# Shaping a nanobody against an antibiotic biosynthesis monooxygenase

The target is an antibiotic biosynthesis monooxygenase, or one domain of it. Its site is a helical stretch with a neighbouring strand, mixing nonpolar and charged side chains.

Target: MTTPLTLIATLVAKAGFEVELEQTLQGLQGPSRSEADCIQYDFHRDAEQARTFHMIEQWRDEAALTAHEATPHFQTALPFIERAAEKLTITKMYRIS

Starting nanobody: QVQLVESGGGLVQAGGSLRLSCTASGRTDSLSPFAWFRQAPGKEREFLATVLTSKDAAYYMDSVKGRFTISRDKGKNTVYLQMDSLKPEDTAVYYCTAVSTDYELKFYWGQGTQVTVSS

Structure prediction before any mutation:
């Protein structure tokens, strides 16, 4: 029995690239949710920091996350994310209860 | 610190073949997936193909499916792109990429290798 992997990706847009980053990340939501092993993929704007966005994700396991990173929709987004984001951090976690 | 180095580019006539190589060095044990992109003059970088390092699963964009084959040599940290039936439209700088998901999501790019397909 494996507990799903929870992941929060936090991205900070470069000044002037907020719309480009938002649109790129928004475009990932539909295709990512369609992956068989995707449990959750929800796009958020940070409640206080104007240029900060969060993707809250759940994957069946780490292999599912790695497969997500290999998808055409993820790969196609990479050059745009790299151009538009000044910082990207990932926190991986497993739910205890 | 990861470095990716592409090789195998060059000039080839339409209908010909080339095999590109990408060798990873440095802290490579957490890298997956590997991918190939290309950038033609005046265009955005275009994703072509990807391969998972833990499985032999590969994905291809429609524009190259059936003509290009991505593969890897597990023992050499090397990823290949076999390009067959080349067209002048395939002329571009070809880039190898890799993803690391340690504490940050990091994307690594090679320096690129030029492929020129003459008509």
């Amino acid at each position: 029995m494996t507990t799903p992997l929870t992941l929060i990706a936090t991205l900070v847009a470069k000044a002037g690239f907020e719309v480009e980053l938002e649109q790129t990340l928004q475009g990932l939501q539909g295709p990512s949710r369609s992956e068989a092993d995707c449990i959750q993929y929800d796009f958020h704007r940070d409640a206080e920091q104007a240029r900060t966005f969060h993707m809250i994700e759940q994957w069946r396991d780490e292999a599912a996350l790695t497969a997500h990173e290999a998808t055409p929709h993820f790969q196609t987004a990479l050059p745009f994310i790299e151009r538009a984001a000044e910082k990207l951090t990932i926190t991986k976690m497993y739910r205890i209860s | 610190q990861v470095q990716l180095v592409e090789s195998g580019g060059g000039l080839v006539q339409a209908g010909g073949s080339l095999r590109l190589s990408c060798t990873a060095s440095g802290r490579t044990d957490s890298l997956s997936p590997f991918a190939w992109f290309r950038q033609a003059p005046g265009k955005e970088r275009e994703f072509l193909a990807t391969v998972l390092t833990s499985k032999d699963a590969a994905y291809y964009m429609d524009s190259v499916k059936g003509r290009f084959t991505i593969s890897r040599d597990k023992g050499k940290n090397t990823v290949y792109l076999q390009m067959d039936s080349l067209k002048p439209e395939d002329t571009a700088v070809y880039y190898c990429t890799a993803v690391s998901t340690d504490y940050e999501l990091k994307f690594y790019w090679g320096q690129g290798t030029q492929v020129t397909v003459s008509s």

All structures and binding outcomes here are computed predictions, with no experiment behind them. Numbering is sequential along each chain, not an antibody scheme. Each candidate edits the template, the best design so far.

## 1. T50S+V99M+L105E

Q: True or false: T50S+V99M+L105E weakens predicted binding.

A: True, greatly. No reliable pose emerges. The template's Leu105, in CDR3, rests against target Phe74 and Leu88, where a charge is plausibly unwelcome.

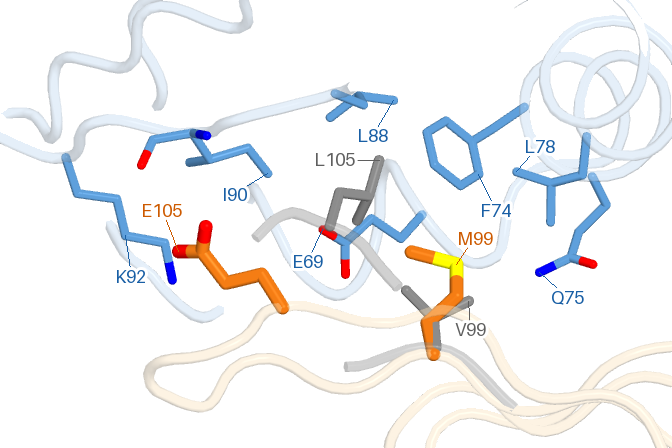
L105E and V99M overlaid on the earlier pose near target Phe74, Leu78 and Leu88, with old side chains gray, new ones orange and target residues blue. The close-ups each come from a single predicted structure, whose polar contacts are dashed; only those that persist from model to model count as bonds in the text.

## 2. S32T+L52I

Q: Is S32T+L52I worth synthesizing for tighter binding?

A: Likely yes; predicted binding improves, making this the template. CDR1's residue 32 still grazes the target, and CDR2's Ile52 keeps leucine's contacts with target Thr66, Ala67 and Ala70. A new backbone hydrogen bond between binder Tyr103 and target Ile90 may explain the gain.

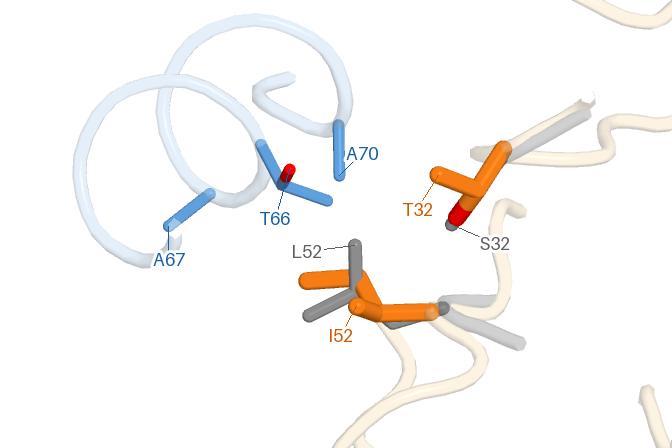
L52I and S32T with target Thr66, Ala67 and Ala70.

## 3. A58T+E104T+F107L

Q: Should A58T+E104T+F107L bind worse than the template?

A: Yes, it is predicted to. In CDR3, the smaller Leu107 keeps target Leu78 but loses Ile81, while framework Arg45 loses its salt bridge to target Glu82. The other edits contact little, so the cause is uncertain.

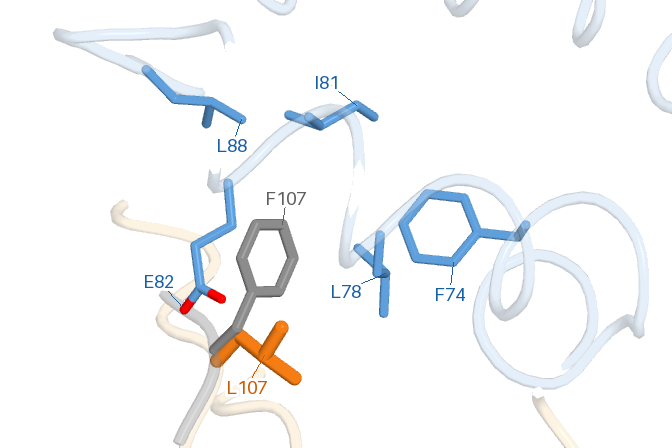
F107L near target Leu78 and Ile81.

## 4. T32K+A58T+E104T

Q: True or false: T32K+A58T+E104T lowers predicted affinity.

A: True. Yet binder Lys32 now leans on target Thr66, and binder Thr104 hydrogen-bonds to the backbone of target Leu88. These contacts leave the decline unexplained.

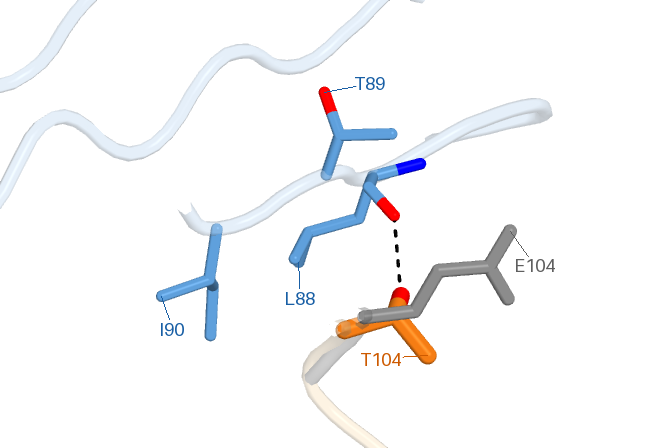
E104T beside target Leu88, Thr89 and Ile90.

## 5. P33I+T101G+F107R

Q: Does P33I+T101G+F107R merit synthesis?

A: No, predicted binding worsens. Binder Ile33 adds contact with target Thr66, while Gly101 retains only its backbone bond to target Lys92. Binder Arg107 trades packing on target Leu78 and Ile81 for polar bonds to Gln75 and Glu82, perhaps a poor exchange.

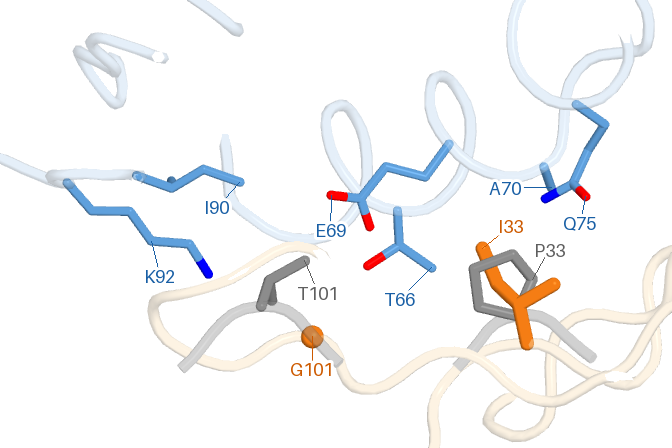
P33I and T101G with target Thr66, Glu69, Ala70 and Lys92.

## 6. P33K+Y59D

Q: Would P33K+Y59D bind less well than the template?

A: Yes, far less well by prediction, with no dependable pose. The template's Pro33 and CDR2 Tyr59 both cover target Ala70, whose methyl group probably suits neither new charge.

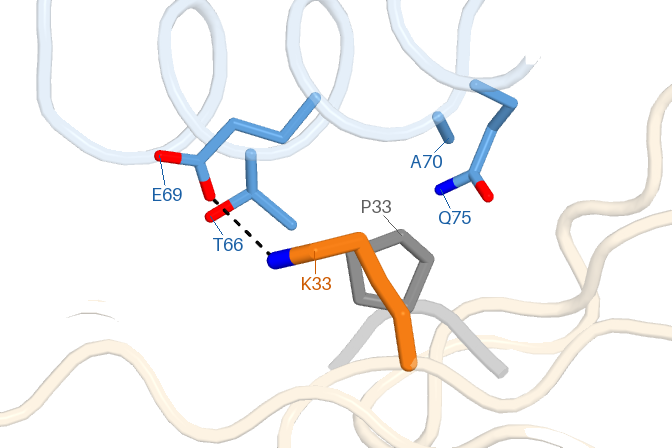
P33K near target Glu69 and Ala70.

## 7. Y59S+E104D+F107Q

Q: True or false: Y59S+E104D+F107Q makes a weaker predicted binder.

A: True, much weaker. The model cannot place it confidently. Polar side chains replace the rings covering target Ala70, Pro72, Leu78 and Ile81, probably sacrificing nonpolar packing.

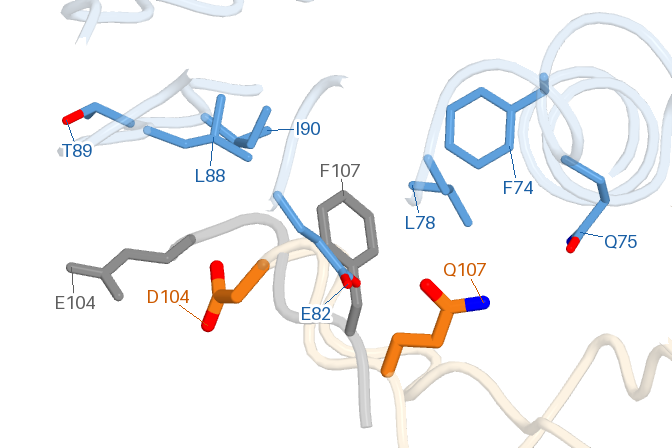
F107Q and E104D near target Leu78 and Leu88.

## 8. P33G+D102F+F107L

Q: Is P33G+D102F+F107L worth making?

A: No, predicted binding falls sharply. Lacking a side chain, binder Gly33 leaves target Glu69 and Ala70, and Phe102 only brushes target Ile90. Binder Arg45, Thr101 and Leu105 also lose interactions, suggesting widespread loosening.

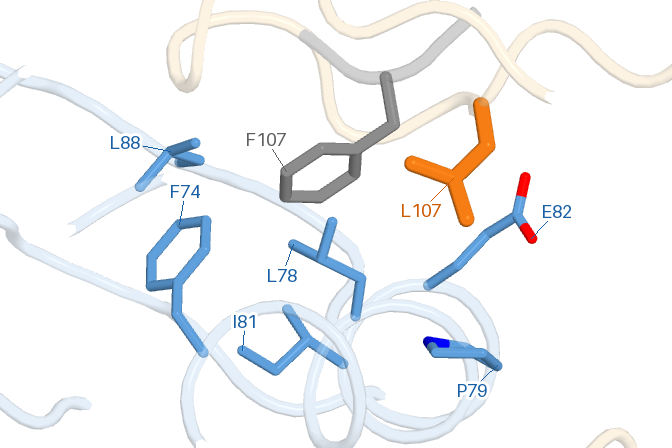
F107L near target Leu78 and Glu82.

## 9. T50W+V99Y+T101D

Q: Should we expect T50W+V99Y+T101D to bind worse?

A: Yes, far worse in the model, which finds no convincing pose. The template's Thr50, in CDR2, nestles against target Ala70 and Gln75 and hydrogen-bonds to Ala70's backbone. Tryptophan may not fit there.

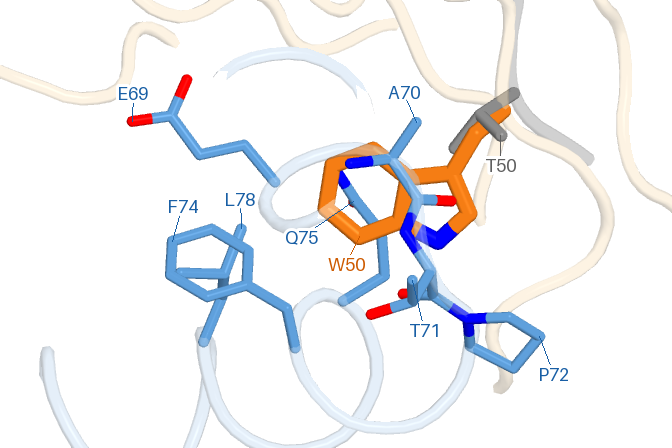
T50W overlaid on the earlier pose near target Ala70 and Gln75.

## 10. Y59K+Y103P

Q: True or false: Y59K+Y103P reduces predicted affinity.

A: True. Binder Lys59 merely skims target Ala70 and Pro72, where tyrosine packs. Binder Pro103 loses the backbone bond to target Ile90, perhaps because proline has no amide hydrogen.

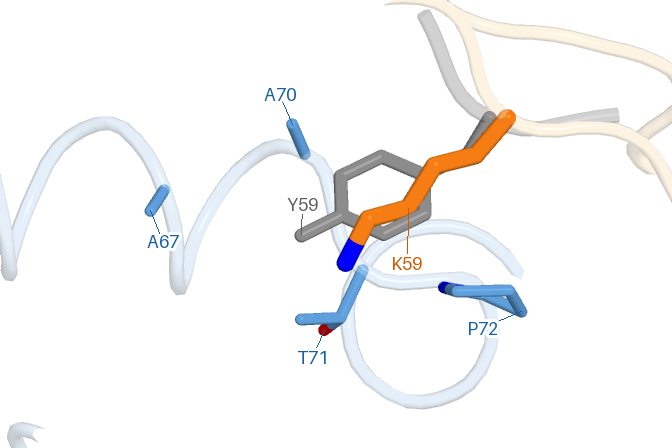
Y59K beside target Ala70 and Pro72.

## 11. Y59K+Y103I+E104Q

Q: Would Y59K+Y103I+E104Q repay synthesis?

A: No, predicted binding is much worse. Binder Ile103 preserves the backbone bond, but Lys59 only grazes target Ala70. Losing the ring is a likely contributor.

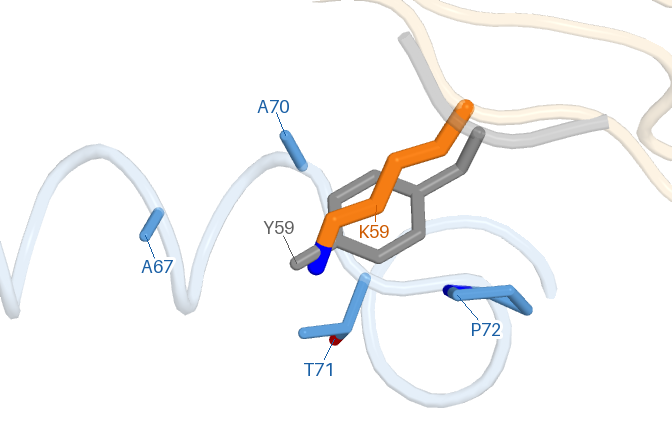
Y59K with target Ala70, Thr71 and Pro72.

## 12. T50V+Y59Q+F107Y

Q: Should T50V+Y59Q+F107Y bind worse than the template?

A: Yes, the predicted loss is large. Binder Val50 keeps threonine's packing but lacks the hydroxyl that bonds to target Ala70. Binder Gln59 bonds there instead, and Tyr107 swaps target Ile81 for Glu82, apparently without compensating.

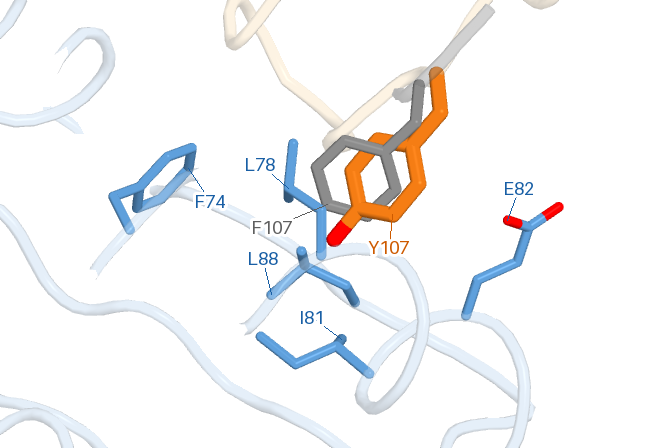
F107Y near target Leu78, Ile81 and Glu82.

## 13. Y59F+V99Q+L105F

Q: True or false: Y59F+V99Q+L105F weakens predicted binding.

A: False; it barely shifts, and the template stays. Binder Phe59 still covers target Ala70 and Pro72, suggesting the hydroxyl is dispensable. Binder Gln99 bonds to target Gln75, and Phe105 adds target Leu78 and Ile90, but Arg45's salt bridge disappears.

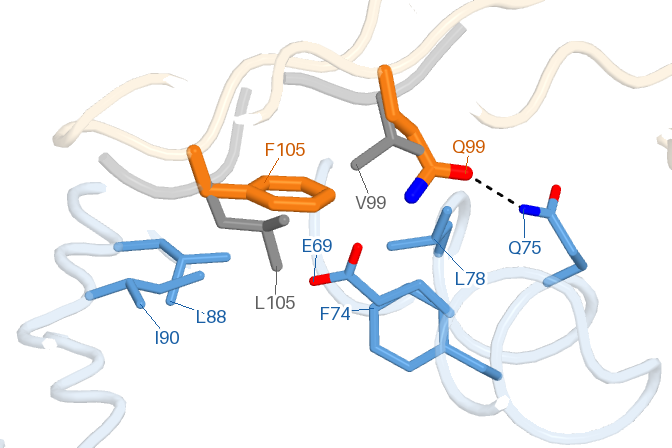
L105F and V99Q among target Phe74, Gln75, Leu78 and Leu88.

## 14. T50Y+Y103H

Q: Is T50Y+Y103H worth synthesizing?

A: No, it is expected to bind far worse, and no trustworthy pose forms. A large ring again replaces binder Thr50, possibly crowding the target helix.

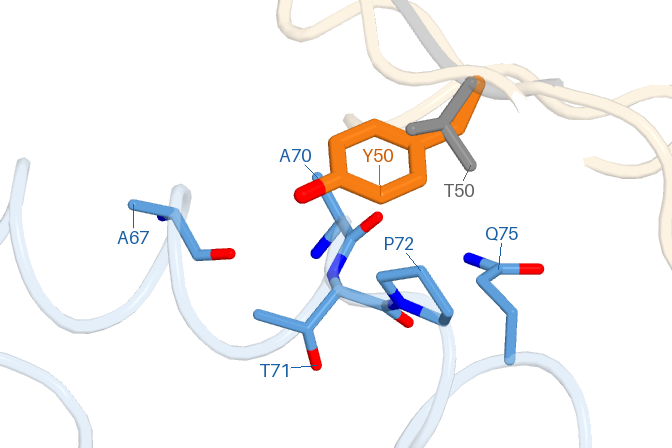
T50Y overlaid on the earlier pose near target Ala70, Pro72 and Gln75.

## 15. P33I+K55N+F107L

Q: Would P33I+K55N+F107L bind worse than the template?

A: No, it is predicted to bind better and becomes the template. Binder Ile33 keeps target Glu69 and Ala70, Asn55 makes no lasting contact, and Leu107 holds only target Leu78. Arg45's salt bridge and Thr101's backbone bond vanish, so contacts don't explain the gain.

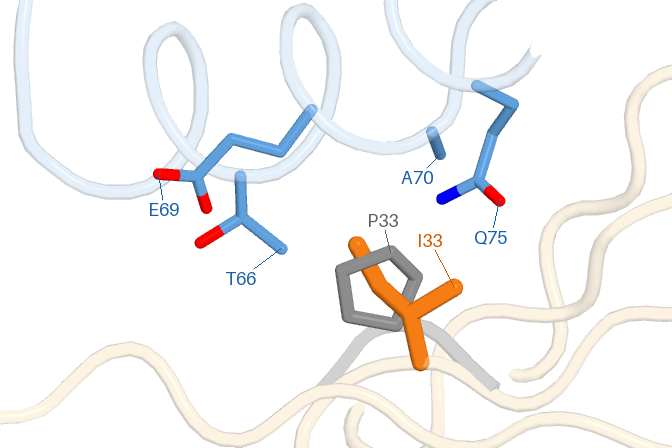
P33I against target Glu69 and Ala70.

## 16. T32K+V99L+T101G

Q: True or false: T32K+V99L+T101G makes a weaker predicted binder.

A: False, it is stronger and becomes the template. Binder Lys32 gains a salt bridge to target Glu69, plausibly outweighing repulsion from target Lys92. Binder Leu99 lightly touches more of the helix, and Gly101 gives up only faint contacts.

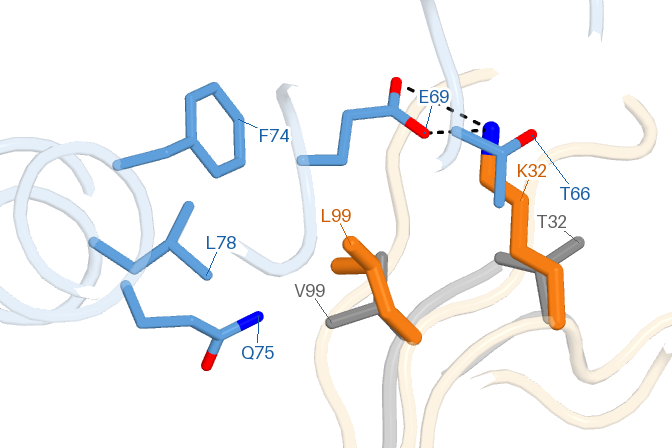
V99L and T32K near target Glu69, Phe74 and Leu78.

## 17. I33L+T50P+L107I

Q: Is I33L+T50P+L107I worth making for tighter binding?

A: No, predicted binding drops. Binder Leu33 loses target Thr66, while Ile107 keeps target Leu78. Binder Pro50 forfeits Gln75 packing and the bond to target Ala70, which may outweigh Arg45's restored salt bridge.

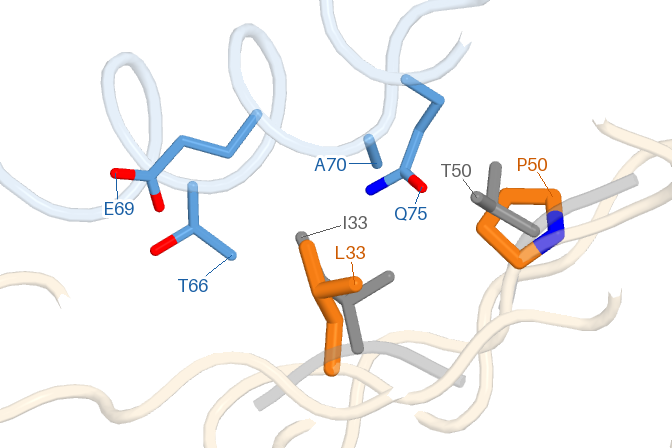
I33L and T50P with target Thr66, Ala70 and Gln75.

## What this target wants

Candidate 16 is the best overall, carrying S32K+P33I+L52I+K55N+V99L+T101G+F107L. It has a confidently modelled interface and is predicted to bind far better than the start.

Final nanobody: QVQLVESGGGLVQAGGSLRLSCTASGRTDSLKIFAWFRQAPGKEREFLATVITSNDAAYYMDSVKGRFTISRDKGKNTVYLQMDSLKPEDTAVYYCTALSGDYELKLYWGQGTQVTVSS

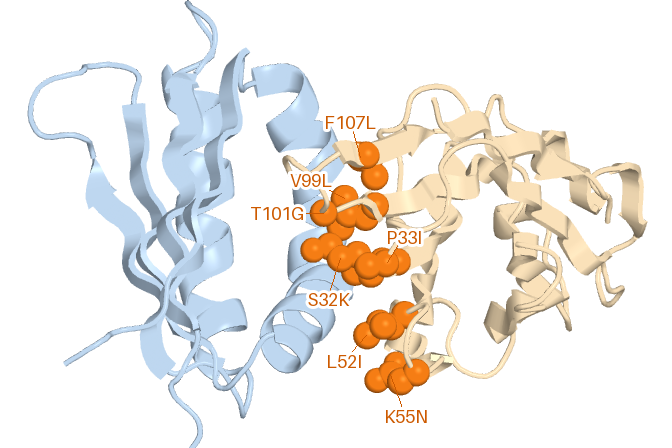
The final complex, with target pale blue, binder pale orange and side chains changed from the start as orange spheres.

Edits always come in groups, so these preferences are inferences. Around target Ala70, the predictions favor nonpolar side chains at binder positions 33 and 52, an aromatic ring at 59, and a small hydrogen-bonding threonine at 50. Binder Leu105 and Leu107 cover the nonpolar patch of target Phe74, Leu78 and Leu88. Unedited framework residues Phe37, Phe47 and Trp109 pack along target Pro72, Gln75 and Pro79.

Charge appears useful where it finds a partner, as binder Lys32 does with target Glu69 and binder Glu44 with target Arg83. The predictions argue against bulky rings at binder position 50, glycine or lysine at 33, losing the ring at 59, and polar or charged side chains at 105 and 107.